Mutational analysis of an antibody Fv against a Smittium mucronatum inhibitor I9 domain-containing protein

Target sequence: MNLARYIVVFNSAPSDSVKANALAKIESLGGSVISDLSIINGVSVELPESSVSALEADENVKYVEKDSQVSIN

Starting Fv: VH: EVQLVESGGGLVQPGGSLRLSCAASGFTLSDYDIHWVRQAPGKGLEWVAYINELTGDTSYADSVKGRFTISADTSKNTAYLQMNSLRAEDTAVYYCARGWGYDDYSSGDYTFTIFFYWGQGTLVTVSS VL: DIQMTQSPSSLSASVGDRVTITCRASQSIIFFLAWYQQKPGKAPKLLIYSADNLQSGVPSRFSGSRSGTDFTLTISSLQPEDFATYYCQQFYTRPFTFGQGTKVEIK

In silico complex, binder last:
Amino acid sequence: MNLARYIVVFNSAPSDSVKANALAKIESLGGSVISDLSIINGVSVELPESSVSALEADENVKYVEKDSQVSIN
Amino acid sequence: EVQLVESGGGLVQPGGSLRLSCAASGFTLSDYDIHWVRQAPGKGLEWVAYINELTGDTSYADSVKGRFTISADTSKNTAYLQMNSLRAEDTAVYYCARGWGYDDYSSGDYTFTIFFYWGQGTLVTVSS
Amino acid sequence: DIQMTQSPSSLSASVGDRVTITCRASQSIIFFLAWYQQKPGKAPKLLIYSADNLQSGVPSRFSGSRSGTDFTLTISSLQPEDFATYYCQQFYTRPFTFGQGTKVEIK
Repeated sequence: MNLARYIVVFNSAPSDSVKANALAKIESLGGSVISDLSIINGVSVELPESSVSALEADENVKYVEKDSQVSIN
Repeated sequence: EVQLVESGGGLVQPGGSLRLSCAASGFTLSDYDIHWVRQAPGKGLEWVAYINELTGDTSYADSVKGRFTISADTSKNTAYLQMNSLRAEDTAVYYCARGWGYDDYSSGDYTFTIFFYWGQGTLVTVSS
Repeated sequence: DIQMTQSPSSLSASVGDRVTITCRASQSIIFFLAWYQQKPGKAPKLLIYSADNLQSGVPSRFSGSRSGTDFTLTISSLQPEDFATYYCQQFYTRPFTFGQGTKVEIK
């Protein structure tokens, strides 16, 4: 219920299958994808804070960082 | 090949006006943010303005707000910078640069300003 | 506005040296930082985007890193063609701001 905006960055330019799997995992964790940020090898998501560690554990994920800019809009 | 060609620079007196053009080729202007960045002689880079032609969004540096207007004409694949009430501190080489291309955005989330392509610049000199 | 502070403002180094340029943001910009190279009389050229991603065609001796709000451009083995001024730029929030530049001179 405590959704926040995060940027999920992948270790390298993700293949279509890596991206599709990551998007499905985000949704299974109660989140949603907001934007594809392919230039930075990542996606902008809305995600329960409790689910962040599960994404950080994914082998294809470089890091997950909260985006307070979007919270201010 | 992607190219950006600036024109319209020159010598102008304080209080005068100039219109700069940025002619784009090798891509469709309305698919990308277009920016103006300037560099005073011997100085660093200063972002000036941007236009997102798809959404109509524009933004300006505080130093030029109310005096400069950025626009585009998609039929000519050209962006413009109208500069009014020019001051000596506006003296600079003016570059246009291509920003991030639009993808699957359904709203105005992030605006990305990584300048992959730059024009060669046009010099504006504001002097009595 | 987010201020970007580069250091040093200039440096001299020999061919083969490791050169490090730093850029500090006045507040969090996450990883929305780019590095540009500008040679005299030329437009800037993108080297690194998103703090540590090397642009296509840029030699592998260039690298970028981030620690909090501190960003680093490293040239692992300086070459004669690296004589230039280097700028960082944040692209997190408008107005998009540049560091003041670092001039690299080769002896």

The site spans strand residues, including Ile7, Val9, Leu37, Lys62 and Glu65, and loops bearing Ile39, Ile40, Asp67 and Gln69. The Fv initially engages it through CDR-H3 and the light-chain CDRs and framework. Binder residues are marked heavy or light, unmarked residues are the target's, and numbering is sequential along each chain. No binder was made or assayed, and all structures and outcomes are computed. Mutations carry forward only where stated.

Step 1. Where light p.Ile30Tyr + p.Phe31Leu is made, predicted affinity is preserved. Light Tyr30 adds Ile7 contact and hydrogen bonds to Asp67 and the Lys66 backbone. Light Leu31 keeps Val9 and Ile40 but trades Ile7 for Tyr63, while heavy Tyr110 also leaves Ile7. Gains and losses may cancel.

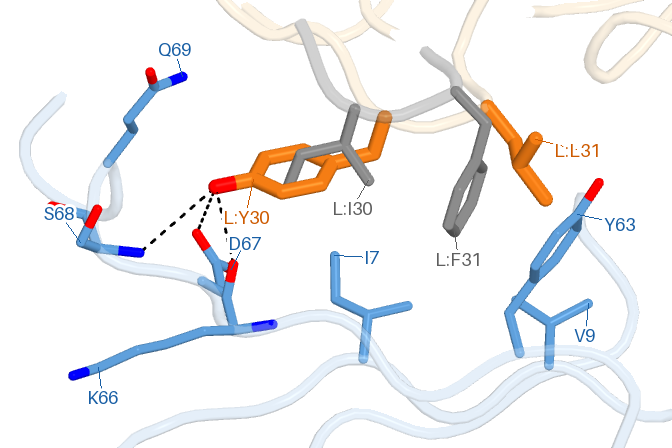
Light p.Ile30Tyr + p.Phe31Leu near Ile7, Tyr63 and Asp67, with old side chains gray, new ones orange and target residues blue. These views use one predicted model apiece and draw its polar contacts as dashes; the text goes by what most predictions agree on, which may be fewer bonds.

Step 2. For light p.Tyr92Phe + p.Thr93Ser, the computed binding outlook is likely neutral. Light Phe92 still lies against Gln69 but loses the tyrosine's hydrogen bonds to Asp67 and Gln69, and light Ser93 only grazes Gln69. Those bonds appear dispensable in this setting.

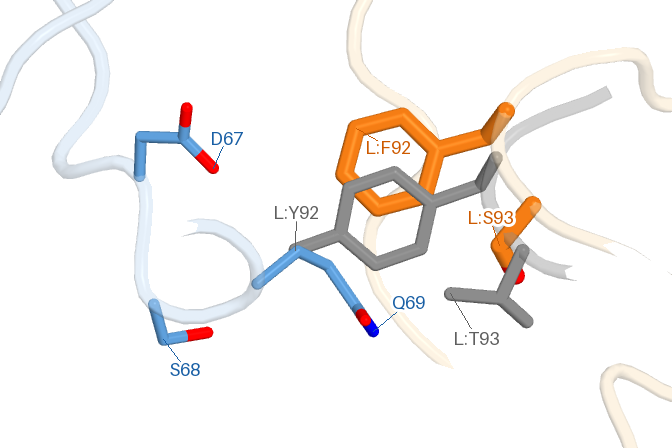
Light p.Tyr92Phe + p.Thr93Ser beside Asp67 and Gln69.

Step 3. Versus the current lead, light p.Thr93Asn is predicted to bind about equally well. The threonine has no stable contact and the asparagine merely brushes Gln69, suggesting a peripheral position.

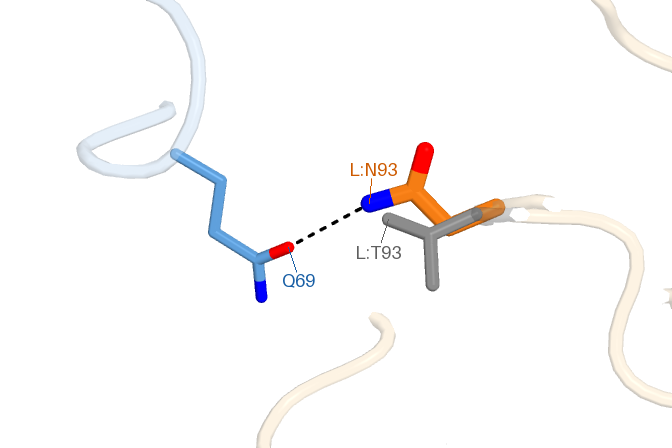
Light p.Thr93Asn beside Gln69.

Step 4. Predicted affinity for heavy p.Asp103Tyr + light p.Tyr92Trp declines from the current lead. No reliable complex is modelled. Heavy Asp103 had no lasting contact, whereas light Tyr92 bonded to Asp67 and Gln69. Tryptophan may crowd that loop, but either mutation could be responsible.

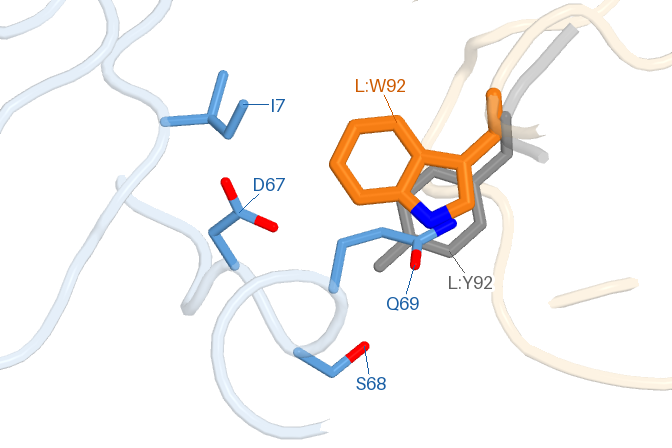
Light p.Tyr92Trp near Asp67 and Gln69.

Step 5. Where heavy p.Tyr110Phe + heavy p.Phe116Met + light p.Tyr92Phe is made, predicted affinity falls sharply. The binding mode becomes uncertain. Both tyrosines had hydrogen-bonded to Asp67, and heavy Phe116 had covered Ile39. Since light Phe92 is tolerated in step 2, the heavy-chain mutations or the joint loss of both hydroxyls are the likelier cause.

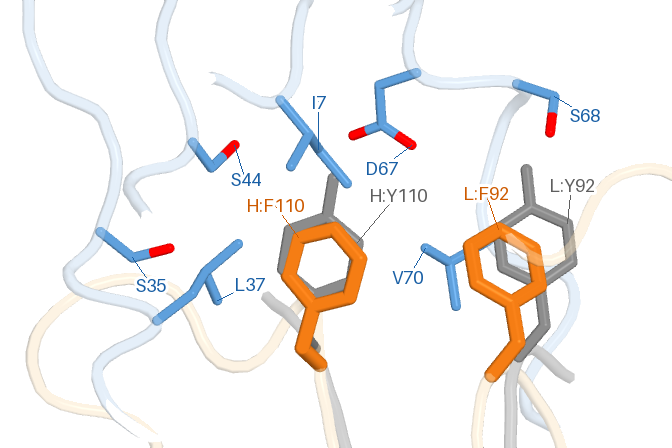
Heavy p.Tyr110Phe + light p.Tyr92Phe near Ile7, Ser44 and Asp67.

Step 6. For heavy p.Leu29Phe + heavy p.Asp109Glu + light p.Thr93Ser, the predicted binding outlook is likely neutral. Heavy Asp109 only skirts Arg5, while the longer glutamate forms a salt bridge with it. Heavy Phe29 stays off the target and light Ser93 grazes Gln69. Loss of the heavy Tyr110 contact with Ile7 may offset the bridge.

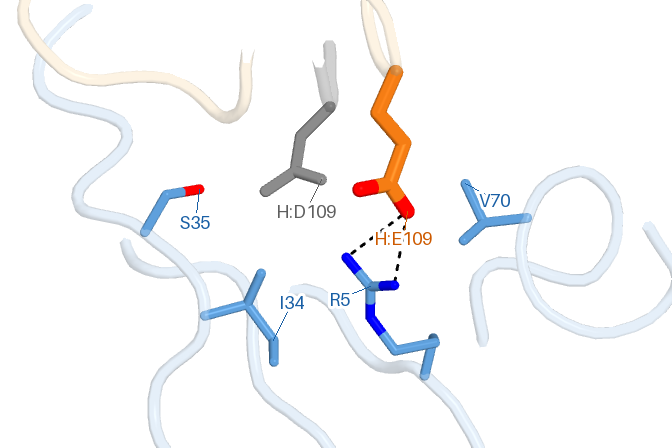
Heavy p.Asp109Glu near Arg5 and Val70.

Step 7. Versus the current lead, light p.Phe31Val is predicted to bind better. In CDR-L1, the phenylalanine touches Ile7, Val9 and Ile40, whereas the valine touches Ile40 and Tyr63. Light Ile30 shifts from Asp67 to Ile7, light Ser50 bonds to the Ile39 backbone, and heavy Ile114 reaches Ile39. A compact hydrophobe may let neighboring residues seat better, although leucine, paired with another mutation in step 1, gave no predicted gain. This design becomes the current lead.

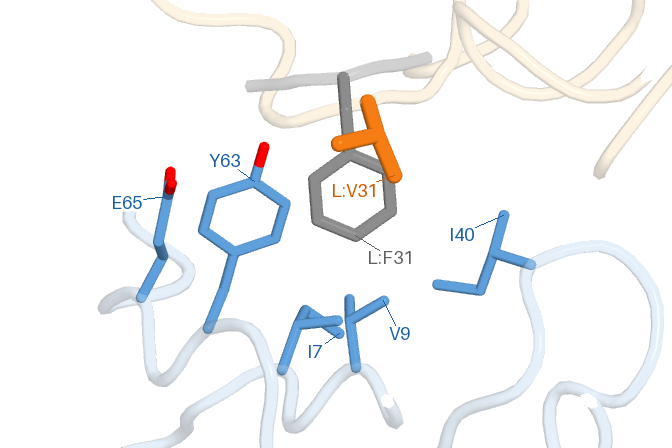
Light p.Phe31Val near Ile7, Ile40 and Tyr63.

Step 8. Predicted affinity for light p.Tyr49Ile shows no real departure from the current lead. The framework tyrosine rests on Ile39, which the shorter isoleucine scarcely reaches, and light Ser50 loses its bond to that residue's backbone. Heavy-chain residues around Ile39 may make this ring redundant.

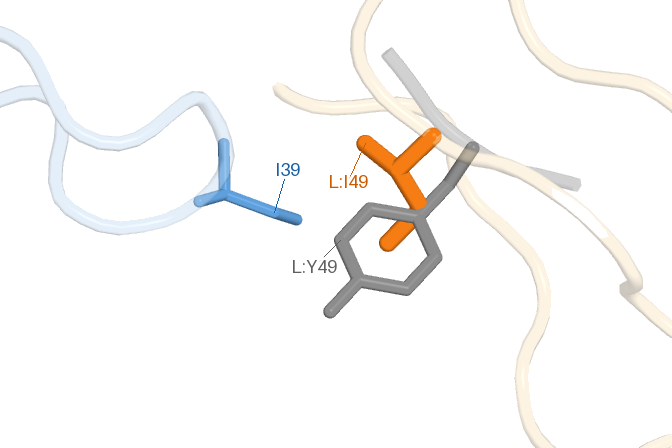
Light p.Tyr49Ile beside Ile39.

Step 9. Where heavy p.Ser106Ile + light p.Tyr92His is made, predicted affinity slips. Heavy position 106 gives up its faint contact with Ile34 and Ser35. Light His92 keeps the Asp67 hydrogen bond but not the one to the Gln69 backbone, and light Val31 leaves Tyr63. The cost cannot be assigned to one mutation.

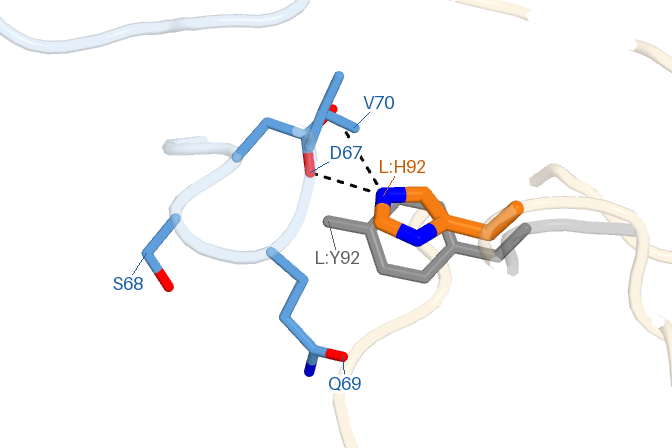
Light p.Tyr92His beside Asp67 and Gln69.

Step 10. For heavy p.Tyr110Asn + light p.Tyr92Leu, the modelled binding outlook is likely negative. Heavy Tyr110 spans Ile7, Ser44, Asp67 and Val70, hydrogen-bonding to Ser44 and Asp67, while asparagine holds none of them. Light Leu92 retains only nonpolar contact with Gln69. The Fv moves, and a salt bridge that heavy Asp109 makes with Arg5 in the current lead breaks. As in step 5, leaving Asp67 without either tyrosine appears costly.

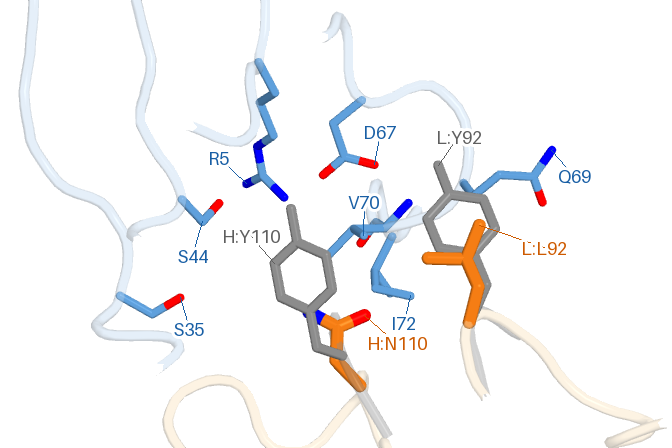
Heavy p.Tyr110Asn + light p.Tyr92Leu near Ser44, Asp67 and Gln69.

Step 11. Versus the current lead, light p.Tyr49Phe + p.Asp52Leu + p.Tyr92Gly is predicted to bind worse. Light Phe49 hardly meets Ile39, light Leu52 replaces a salt bridge to Lys62 with nonpolar contact, and light Gly92 abandons Asp67 and Gln69. The Fv repositions, and heavy Tyr110 stops resting against Ser44. The lost charge pair and lost ring are both plausible causes.

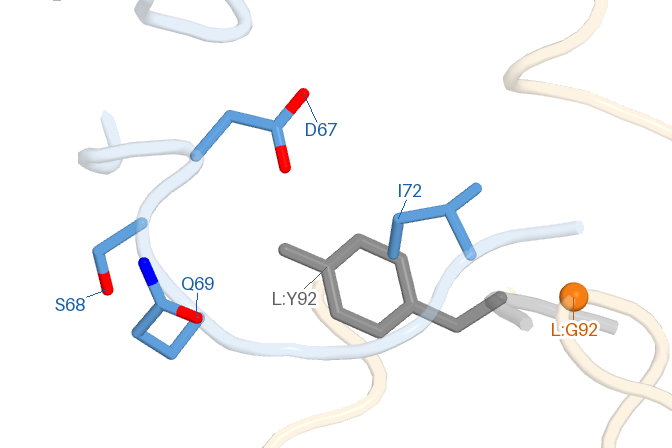
Light p.Tyr92Gly near Asp67, Gln69 and Ile72.

Step 12. Predicted affinity for heavy p.Asp109Gln + heavy p.Tyr110Leu + light p.Ile30Glu declines steeply from the current lead. No dependable placement emerges. The mutations remove the charge paired with Arg5 and the ring bonded to Ser44 and Asp67, and put an acid where isoleucine touched Ile7 and Glu65. Repulsion from Glu65 may compound the losses.

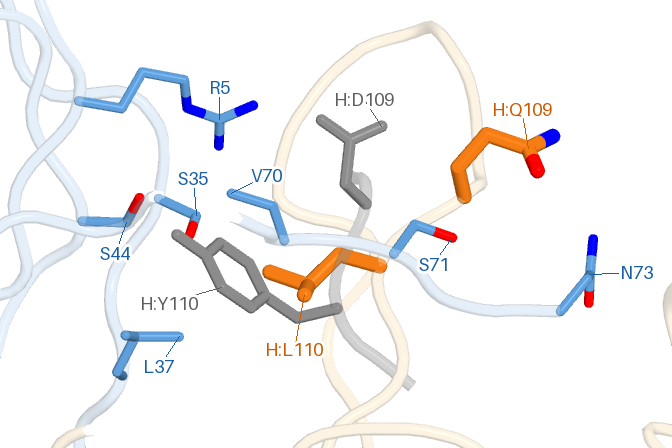
Heavy p.Asp109Gln + p.Tyr110Leu near Arg5, Leu37 and Ser44.

Step 13. Where light p.Ile30Lys + p.Tyr49Ile is made, predicted affinity drops. Light Lys30 keeps Ile7 and Glu65, reaches Asp67 and bonds to the Lys66 backbone, yet forms no salt bridge. Light Ile49 again nearly loses Ile39. That mutation alone is neutral in step 8, implicating the lysine, whose charge may be poorly compensated beside hydrophobic Ile7.

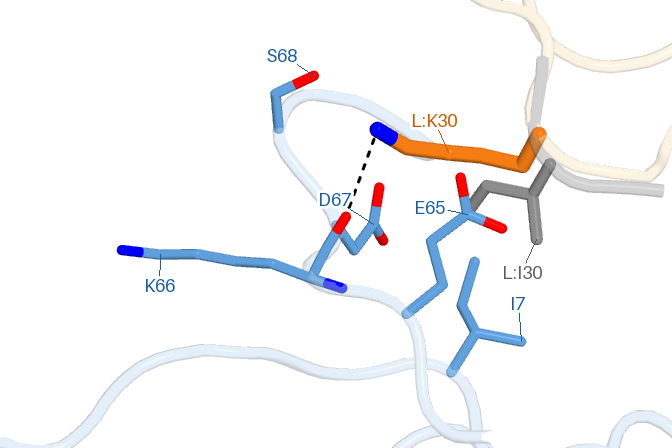
Light p.Ile30Lys near Ile7, Glu65 and Lys66.

Step 14. For heavy p.Trp100Leu + light p.Arg94Thr + light p.Phe96Ala, the predicted binding outlook is likely positive. Heavy Leu100 keeps the tryptophan's contact with Ile39, while heavy Ile114 loses its own. Neither CDR-L3 position engages the target steadily before or after. The contacts do not explain the gain, and no single mutation can be credited. All three enter the current lead.

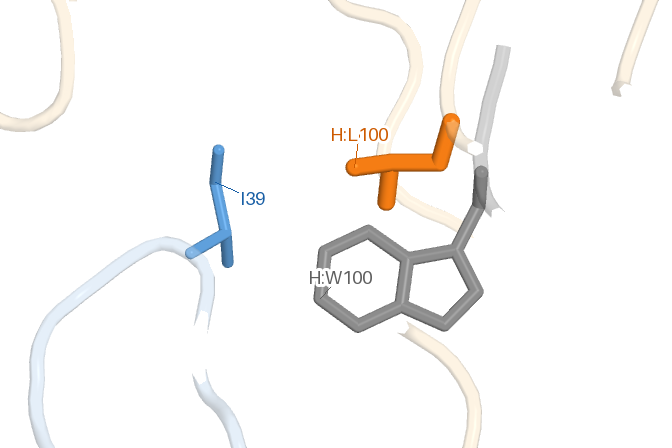
Heavy p.Trp100Leu beside Ile39.

Step 15. Versus the current lead, heavy p.Leu29Ile is expected to bind about equally well. Neither isomer at this CDR-H1 position holds the target. A new hydrogen bond from the heavy Asp104 backbone to Ser38 brings no evident benefit.

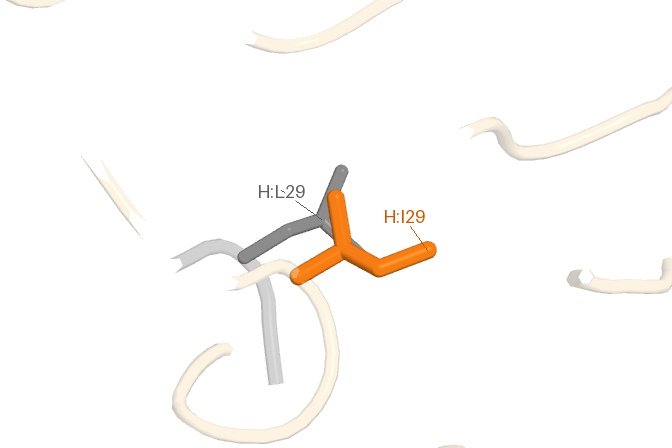
Heavy p.Leu29Ile, with no target residue close enough to draw.

Step 16. Predicted affinity for heavy p.Ile34Met stays level with the current lead. This CDR-H1 position also lacks stable target contact with either side chain, and the same heavy Asp104 bond to Ser38 appears.

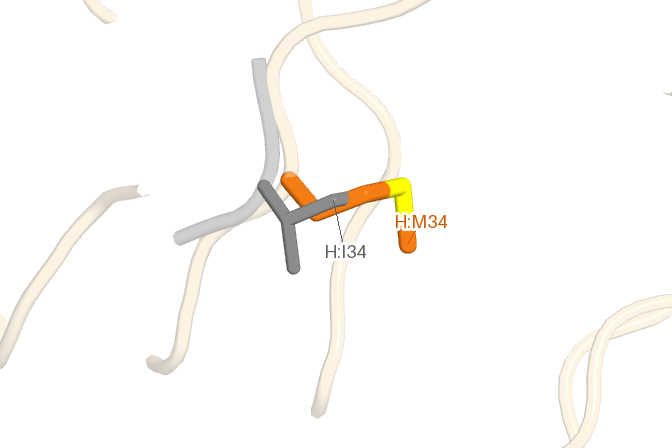
Heavy p.Ile34Met, with no target residue near enough to show.

Step 17. Where heavy p.Ile34Met + light p.Asn53Thr is made, predicted affinity climbs. Heavy Met34 remains off the target, and CDR-L2 position 53 gives up a marginal contact with Asn41. In CDR-H3, heavy Tyr105 gains Ile39 and heavy Ser106 hydrogen-bonds to Ser38, backbone to backbone included. The Arg5 salt bridge and a light Phe91 contact with Ile39 are lost. Given step 16, the threonine probably acts indirectly, alone or with the methionine. Both mutations enter the current lead.

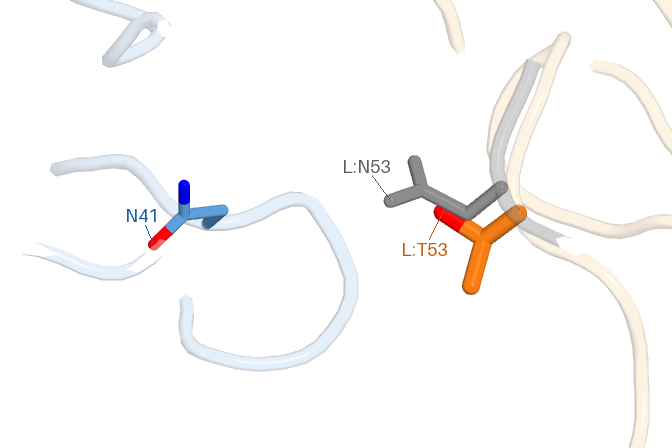
Light p.Asn53Thr beside Asn41.

Step 18. For heavy p.Asp109Leu + light p.Gln27Asn + light p.Phe32Trp, the computed binding outlook is likely negative, by a wide margin. Light Trp32 adds Leu37 to the phenylalanine's Ile7 and Ile40 contacts. Heavy position 109 stays marginal, and light position 27 remains unengaged. Heavy Tyr105 leaves Ile39, and the heavy Ser106 backbone loses its bonds to Ser38. The larger ring may displace CDR-H3, though heavy Leu109 could also disturb that loop.

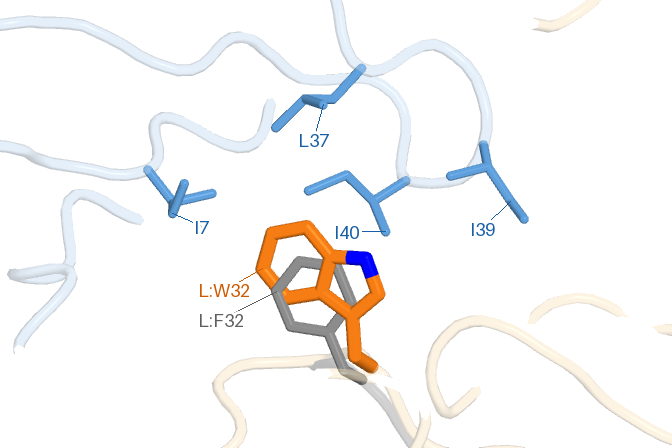
Light p.Phe32Trp near Ile7, Leu37 and Ile40.

The best design is that of step 17, carrying heavy p.Ile34Met + p.Trp100Leu and light p.Phe31Val + p.Asn53Thr + p.Arg94Thr + p.Phe96Ala. It is predicted to bind far better than the starting Fv, with a confidently modelled interface.

Final Fv: VH: EVQLVESGGGLVQPGGSLRLSCAASGFTLSDYDMHWVRQAPGKGLEWVAYINELTGDTSYADSVKGRFTISADTSKNTAYLQMNSLRAEDTAVYYCARGLGYDDYSSGDYTFTIFFYWGQGTLVTVSS VL: DIQMTQSPSSLSASVGDRVTITCRASQSIIVFLAWYQQKPGKAPKLLIYSADTLQSGVPSRFSGSRSGTDFTLTISSLQPEDFATYYCQQFYTTPATFGQGTKVEIK

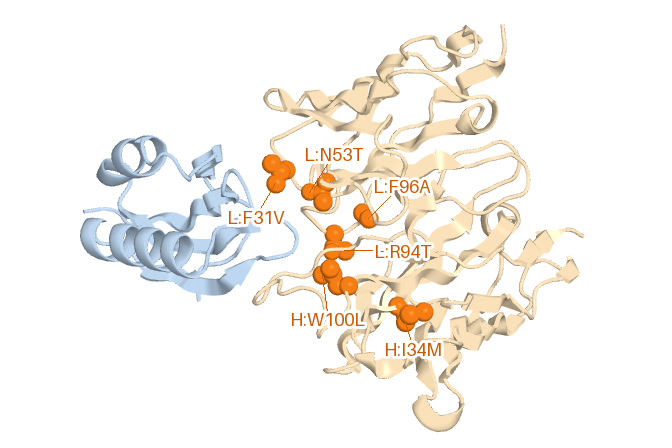
The final complex, with the target pale blue, the binder pale orange and side chains that differ from the start as orange spheres.

The predictions favor a hydrophobic enclosure for Ile39, supplied by heavy Leu100, Tyr105, Phe112, Ile114 and Phe116, with light Tyr49 replaceable. Over Ile7, Ile40 and Tyr63, they favor nonpolar light Ile30 and Phe32 flanking a compact Val31. Polar partners complete the interface: heavy Tyr110 bonds to Arg5, Ser44 and Asp67, heavy Ser106 to Ser38 and the Asp36 backbone, and light Ser50 to the Ile39 backbone. Light Asp52 and Arg66 supply opposite charges for Lys62 and Glu65. Light position 92, against Gln69, appears to suit tyrosine or phenylalanine.

The predictions disfavor designs that replace heavy Tyr110, put charge at light position 30, remove the light Asp52 charge or enlarge light Phe32, although each was tried only alongside other mutations. Added contacts alone, even a salt bridge to Arg5, do not ensure better predicted binding.